Engineer: What surface does this minibinder cover on its target, a bacterial branched-chain amino acid aminotransferase?

Analyst: A broad patch of helices, loops and a little strand, mixing hydrophobic and charged side chains. All structures and binding outcomes here are computed, not measured.

Engineer: The target sequence is MWSGPRNMSTTMMRSFGARADCVAVDEPFYAAWLVAAGETHPMQAEILASQPADPAEVAEALLAPLPAGKTVQYQKQMTHHMPEDFPLEWAAHCEHAFLIRHPARVISSYVRKMDEVSLEAIGFPQQARLFDAMKALKSKAPPVVDSDRILADPATVLEHLCTAVGISWDANMLSWTPGPKSEDGAWAPHWYDAVWRSEGFGAEAGPLPTLTGEAARIEKEALPIYERLLEYHV

The 72-residue starting binder is METLGERMIPVAFKEMYEYIEENPNASKEELKAKINETEKALWMIVQDDNPGEDALVIMFKERMDEYVDEHY

Folding the sequences together gives this model.
Amino acid sequence: MWSGPRNMSTTMMRSFGARADCVAVDEPFYAAWLVAAGETHPMQAEILASQPADPAEVAEALLAPLPAGKTVQYQKQMTHHMPEDFPLEWAAHCEHAFLIRHPARVISSYVRKMDEVSLEAIGFPQQARLFDAMKALKSKAPPVVDSDRILADPATVLEHLCTAVGISWDANMLSWTPGPKSEDGAWAPHWYDAVWRSEGFGAEAGPLPTLTGEAARIEKEALPIYERLLEYHV
Amino acid sequence: METLGERMIPVAFKEMYEYIEENPNASKEELKAKINETEKALWMIVQDDNPGEDALVIMFKERMDEYVDEHY
């Protein structure tokens, strides 16, 4: 599953992870992307200790046999972690789906957390590039799912998505236990209790936010990409 | 399963306390700048629009600002 920033990718990972037959992998190319980008990151040493930083090594790990009783691997993939020079041969062995969100919602969420916004920062060009690359690699268009349509009817959209990627429908995908607790720190009991716990899909999305100035200009640039990918919705 | 963002919150706290210990002559302003740099990095890790993950980054900043305000 490929997503840009400020979407519902954690919710989708928890939904698929609620399947008895599924293992989830979270952002497997993050460390490789940090090294390739040459960015300095305060927590970089710990990230590099937790994940392989060679994109070829990451790809090999993604194709490894699944644990006993597991038949599905769900990969939570961020489109900006895949620069054009990373190998995609491993992706031929996977089914692909694209999680999209209306750019007004993405930008509104992004600018609350970040000082600056750009078309590149909100990941729409990268989604279009990877969609076209996976379409070419698989000789078929990957399914697209929209966050607003998922929230409006999660059972129907998820059933169609499962069919499109060749797995059976599982009603356990509609609800899950709250996220795991990390118990190995002096701070774990105090700050885990402040975490908002999701057990299912949220309410339908409200009206689109109204953007102004540079944010509205970036929305206008992103809209053609969003509308094109939306044509492939399950 | 924990997200990458959820895993990095304890790391962010550890690195802040190590930074404070390694820089005993740092000013209040220098420590606040390091907290803001680390918060920005956490927002780059927490890429999802998720209230639970967002609350963890907010808590990190509030706790570290409070610690620096009390001790510096």

Each candidate alters the parent, the best binder so far. What would you expect from M8->K/I45->T? Binder M8 rests on target E46 and I47, and binder I45 on target Y30 and H41.

Analyst: Expect much weaker binding. No reliable pose emerges. Both swaps make hydrophobic contact residues polar, which probably costs packing, though their effects can't be separated.

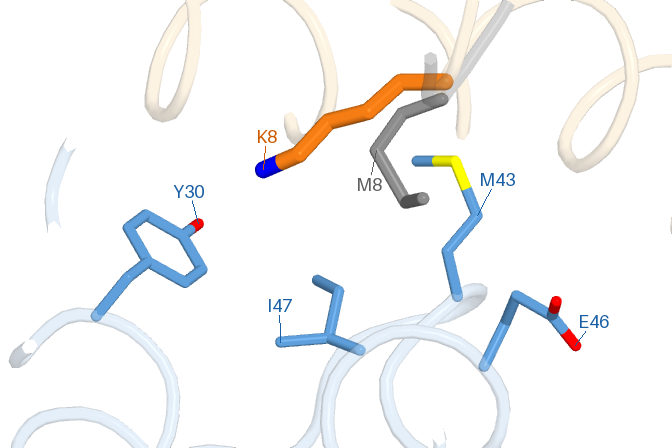
M8->K laid onto the parent's pose near target Y30, M43, E46 and I47, with the old side chain gray, the new one orange and target residues blue. Only one of the repeated predictions is pictured each time, with dashes for its possible hydrogen bonds; a bond that most other predictions lack is treated as absent in the text.

Engineer: True or false: A55->W would outperform the parent. The alanine only grazes target A194.

Analyst: False, it is predicted to underperform badly, with no convincing placement on the target. There may be no room for so large a ring.

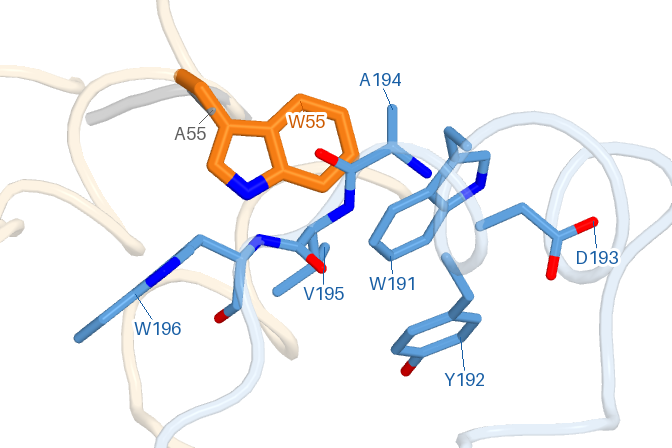
A55->W laid onto the parent's pose near target W191, Y192, A194 and V195.

Engineer: Sort M1->K/A12->F/Q47->R into stronger, weaker or no change. M1 lies on target A24 and V25, and A12 brushes target M43. Q47 meets target P5, M78 and H80 and pairs backbones with R6.

Analyst: Much weaker, by prediction, and the pose is uncertain. Added charge or bulk could be responsible, but no swap is singled out.

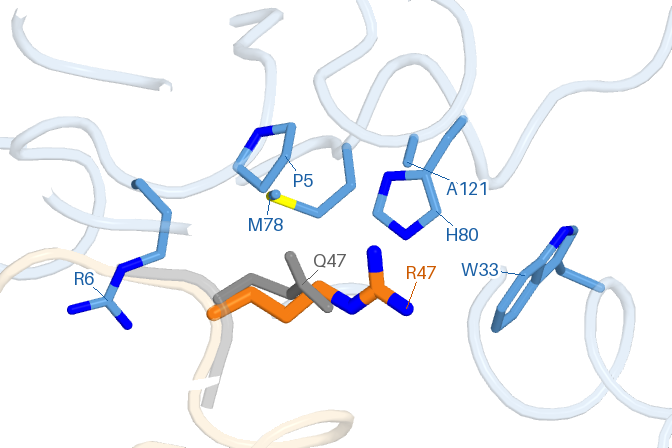
Q47->R near target P5, R6, M78 and H80.

Engineer: Does E2->L/P51->E weaken the interaction? E2 touches target P180, and P51 target W196.

Analyst: No, the modelled interaction tightens, and this becomes the parent. L2 settles against target D184, W187, Y192 and W196, while E51 finds no lasting partner. Leucine plausibly suits that aromatic patch better than a carboxylate, though neither swap appears alone.

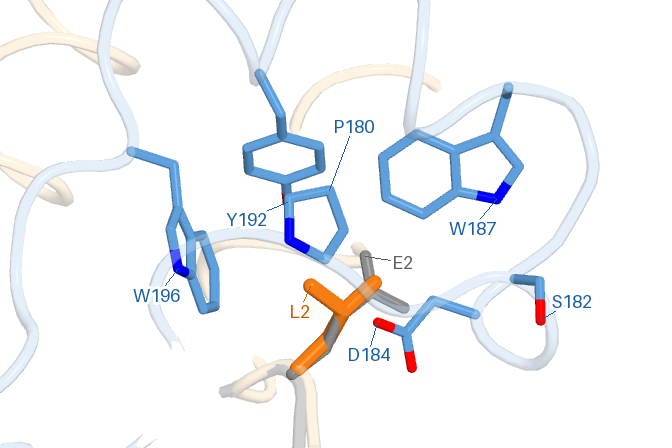
E2->L near target P180, D184, W187, Y192 and W196.

Engineer: Evaluate E15->D/Q47->L. E15 hydrogen-bonds to the backbone of target M43, and Q47's side chain now bonds to target E27 and H80.

Analyst: It probably underperforms the parent. The shorter D15 loses its bond and sits near the like charge of target E46. L47 keeps the backbone pairing with target R6 and lies on P5 and M78, but its side chain cannot hydrogen-bond. Either loss could matter.

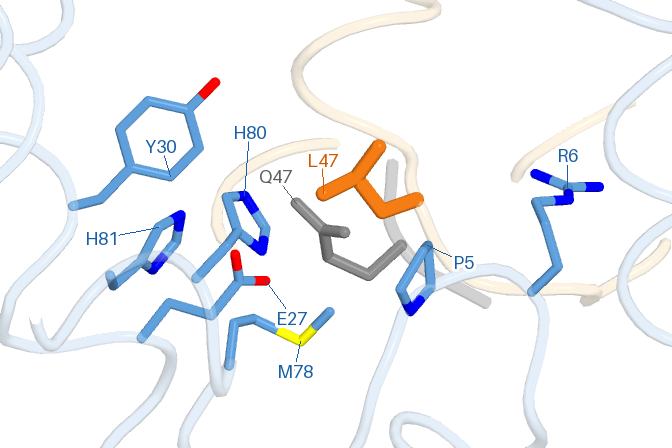
Q47->L near target P5, R6, E27, M78 and H80.

Engineer: What would you expect from V46->Y/D48->M? V46 skims target R6, while D48 hydrogen-bonds along target M8 through T11.

Analyst: Expect weaker binding, likely. Y46 still only skims R6, and M48 retains just a backbone bond to it. The probable cost is the carboxylate, which accepts hydrogen bonds at the start of a target helix as methionine cannot.

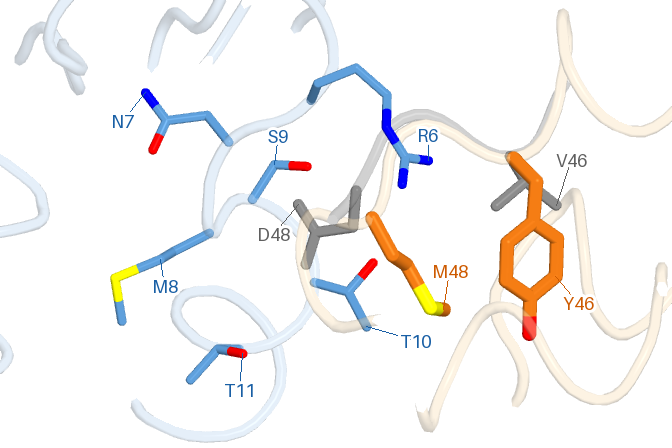
V46->Y/D48->M near target R6, M8, S9, T10 and T11.

Engineer: True or false: K14->R/T38->S/I58->E would beat the parent. K14 has no consistent contact, T38 rests on target P42, and I58 hardly reaches target K113.

Analyst: True, it is predicted to, and all three swaps carry forward. Binder R14 forms a salt bridge with target E46, and S38 stays on P42. E58 bridges to target K113, which binder D54 releases. Charge pairing may explain the gain, but the credit can't be divided.

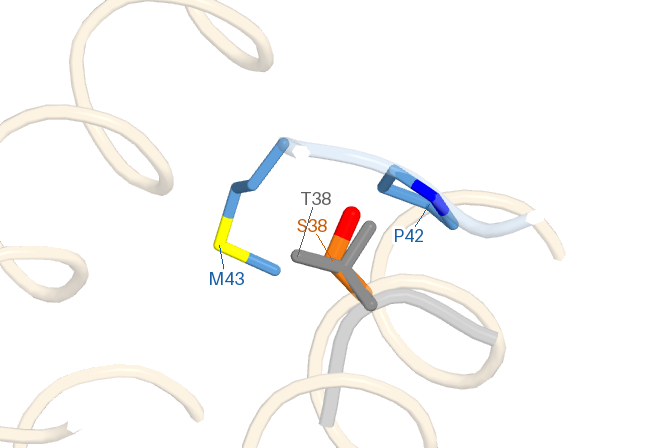
T38->S near target P42 and M43.

Engineer: Which bin takes L2->F/L42->V: stronger, weaker or unchanged? L2 lies against target D184, Y192 and W196, and L42 against target M43.

Analyst: Far weaker in the prediction. F2 touches target P180 and D184 but leaves the aromatic rings, and the shorter V42 scarcely reaches M43. Both remain hydrophobic, so shape seems to matter.

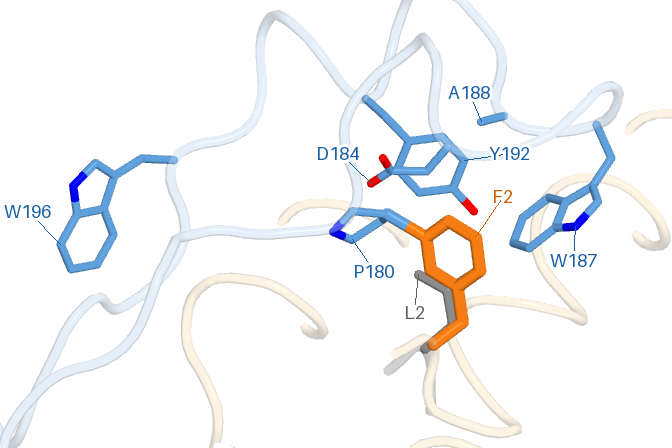
L2->F near target P180, D184, Y192 and W196.

Engineer: Does M8->R/L42->F/D48->H weaken the interaction? Binder M8 covers target M43, E46 and I47, L42 also meets M43, and D48 bonds to target S9 and T10.

Analyst: Yes, it is predicted to weaken greatly. R8 leaves M43 and bonds to target S50, while F42 stays on M43. H48 bonds to target S9, E27 and K76 but gives up the S9 and T10 backbone. The new bonds apparently don't repay the losses.

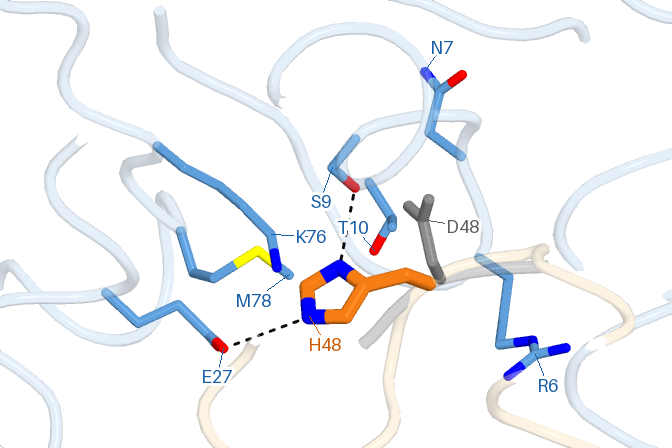
D48->H near target S9, T10, E27 and K76.

Engineer: How does P10->D compare with the parent? The proline just brushes target W191.

Analyst: It probably underperforms. D10 only grazes target W187 and W191, so its own contacts explain little. Elsewhere, binder M1 slips off target V25 and D26, and binder E15 loses its bond to target M43, suggesting a shifted first helix.

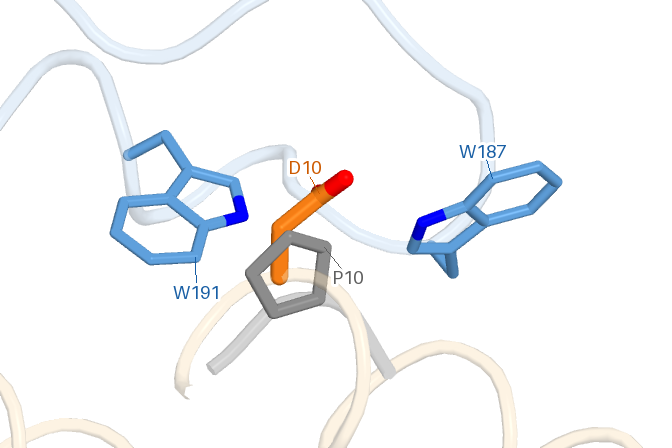
P10->D near target W187 and W191.

Engineer: What would you expect from Q47->E? The glutamine bonds to target E27, H80 and H81, touches M78 and pairs backbones with R6.

Analyst: Expect roughly unchanged binding, so the parent stays. E47 keeps the backbone pairing and both histidine bonds, but puts a negative charge beside target E27. The preserved bonds perhaps make that tolerable.

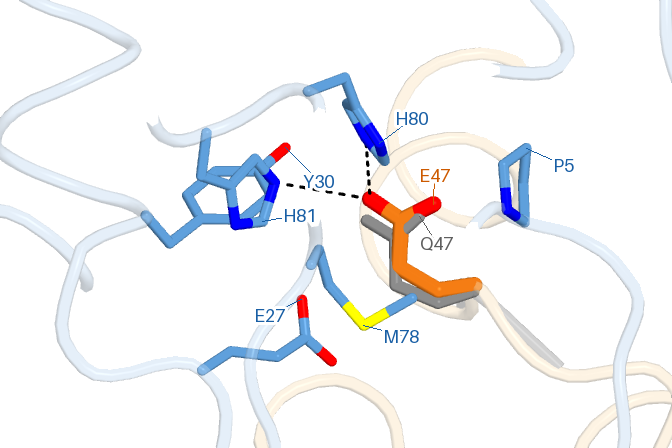
Q47->E near target E27, M78, H80 and H81.

Engineer: True or false: D48->E/R63->S would outperform the parent. D48 holds target S9 and T10, and R63 has a glancing contact with target W191.

Analyst: False, the two are predicted to roughly tie, and neither swap is kept. E48 bonds to the backbone of target S9, T10 and T11, while S63 has no regular partner. Unlike methionine or histidine, glutamate preserves the carboxylate that this helix end seems to favor.

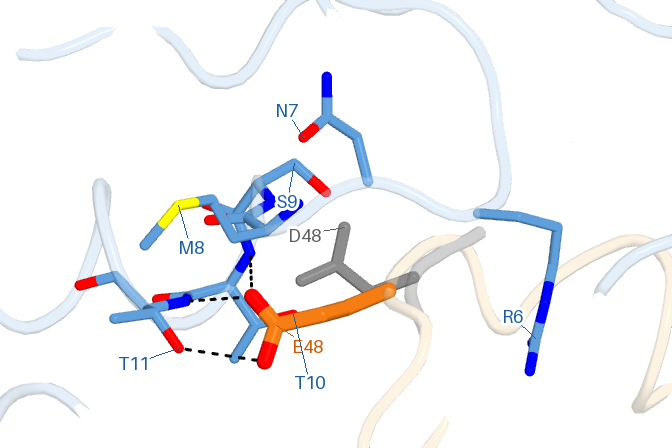
D48->E near target M8, S9, T10 and T11.

Engineer: Sort E15->M/E37->Q/L56->P into stronger, weaker or no change. E15 bonds to the backbone of target M43, E37 touches target P42, and L56 target V195.

Analyst: A weaker binder, as modelled. M15 touches M43 without the bond, Q37 leaves P42, and P56 makes only faint contact with target W191 and V195. Proline may also distort the binder's third helix.

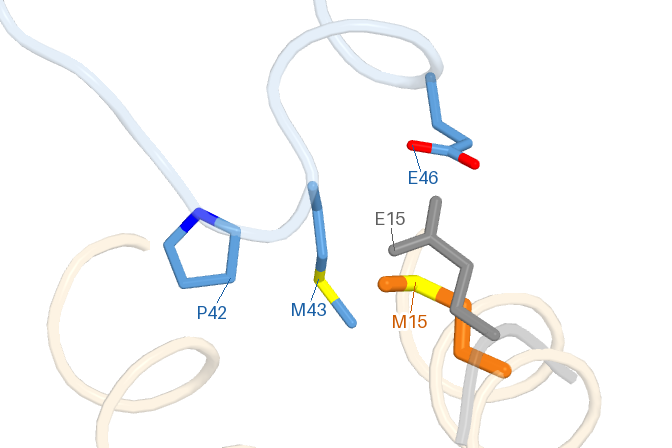
E15->M near target P42, M43 and E46.

Engineer: Does N50->F weaken the interaction? The asparagine sits against target T10.

Analyst: No, it is predicted to tighten, making this the parent. F50 nestles against target N7, M8, R101 and L151, and binder D48 gains a bond to the backbone of target T11. The ring probably fills hydrophobic space that asparagine leaves open, and this swap acts alone.

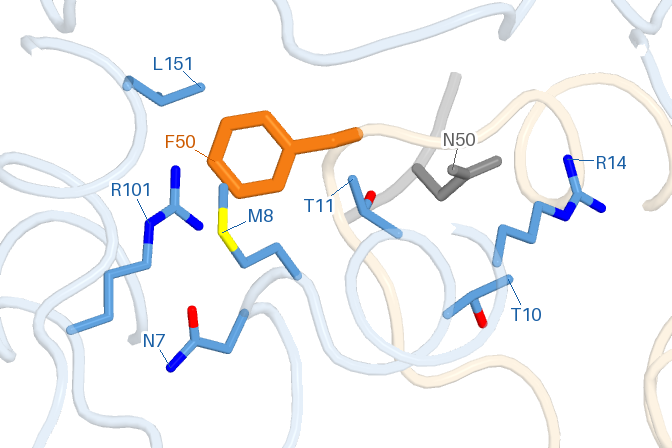
N50->F near target N7, M8, T10, R101 and L151.

Engineer: Evaluate E15->M/L42->Q. Both old residues contact target M43, E15 with a hydrogen bond to its backbone.

Analyst: It probably falls far below the parent. M15 again touches without bonding, and polar Q42 hardly meets M43. Loosening two holds on the same methionine is the likely cost.

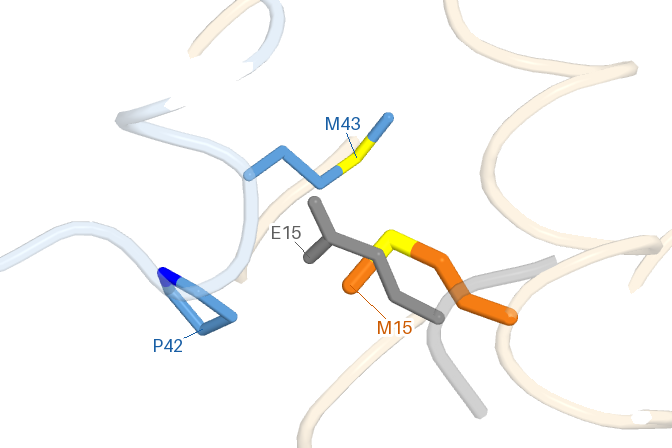
E15->M near target P42 and M43.

Engineer: What would you expect from E6->L/I45->V/V46->I? E6 forms a salt bridge with target R14 and contacts Y192 and W196. I45 lies on target Y30 and I47, and V46 skims target R6.

Analyst: Expect much weaker binding. L6 keeps only W196, V45 keeps only Y30, and I46 adds nothing. The missing salt bridge and reduced packing could both contribute.

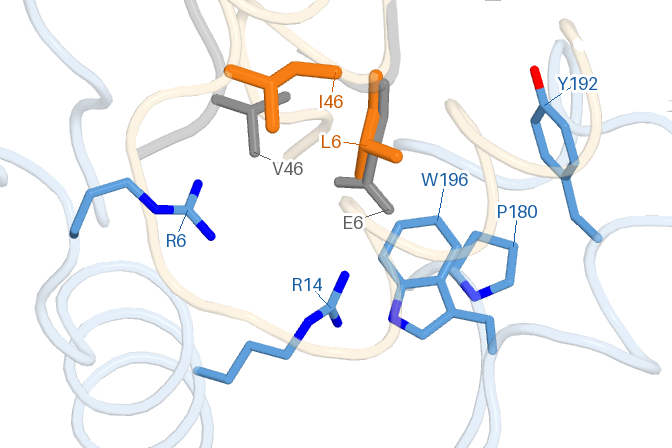
E6->L/V46->I near target R6, R14, Y192 and W196.

Engineer: True or false: I45->A/E58->T would outperform the parent. I45 spans target Y30 and I47, and E58 pairs with target K113.

Analyst: False, it is predicted to underperform. A45 reaches Y30 but not I47, and T58 loses the salt bridge. Each shorter side chain gives up a contact, so either may be responsible.

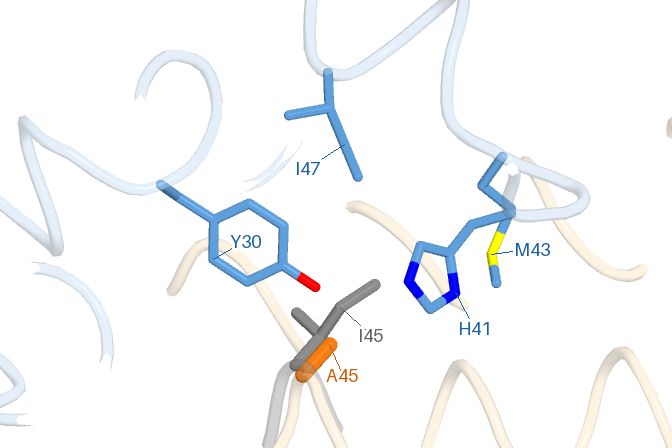
I45->A near target Y30, H41, M43 and I47.

Engineer: Which design is best overall?

Analyst: The one carrying E2->L/K14->R/T38->S/N50->F/P51->E/I58->E, with a confidently modelled interface and far better predicted binding than the start. Its E51 now forms a salt bridge with target R14 and bonds to T11 and S198, and its D54 pairs with target K113 again.

Its sequence is MLTLGERMIPVAFREMYEYIEENPNASKEELKAKINESEKALWMIVQDDFEGEDALVEMFKERMDEYVDEHY

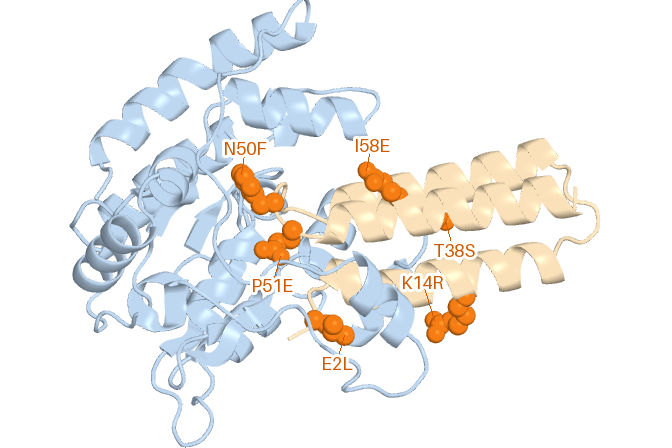
The whole final complex, with the target pale blue, the binder pale orange and side chains that differ from the start as orange spheres.

Engineer: What does this target want from a binder?

Analyst: The predictions favor well-fitted hydrophobic side chains: binder F50 against target M8 and L151, binder L2 by target W196, and binder M8, L42 and I45 over the patch formed by target Y30, M43 and I47.

They also favor precise polar contacts: aspartate or glutamate at binder 48 for the backbone of target S9 to T11, glutamine or glutamate at 47 for target H80, and glutamate at 15 for the backbone of target M43. Salt bridges surround these, from binder E6 to target R14, binder R14 to target E46, and binder E58 to target K113. Binder D49, never varied, pairs with target R6 and R101.

They disfavor tryptophan at binder 55 and aspartate at 10. With less certainty, because those swaps come in groups, they argue against a positive charge at 8, smaller or polar side chains at 42 and 45, and losing the carboxylate at 6 or 48.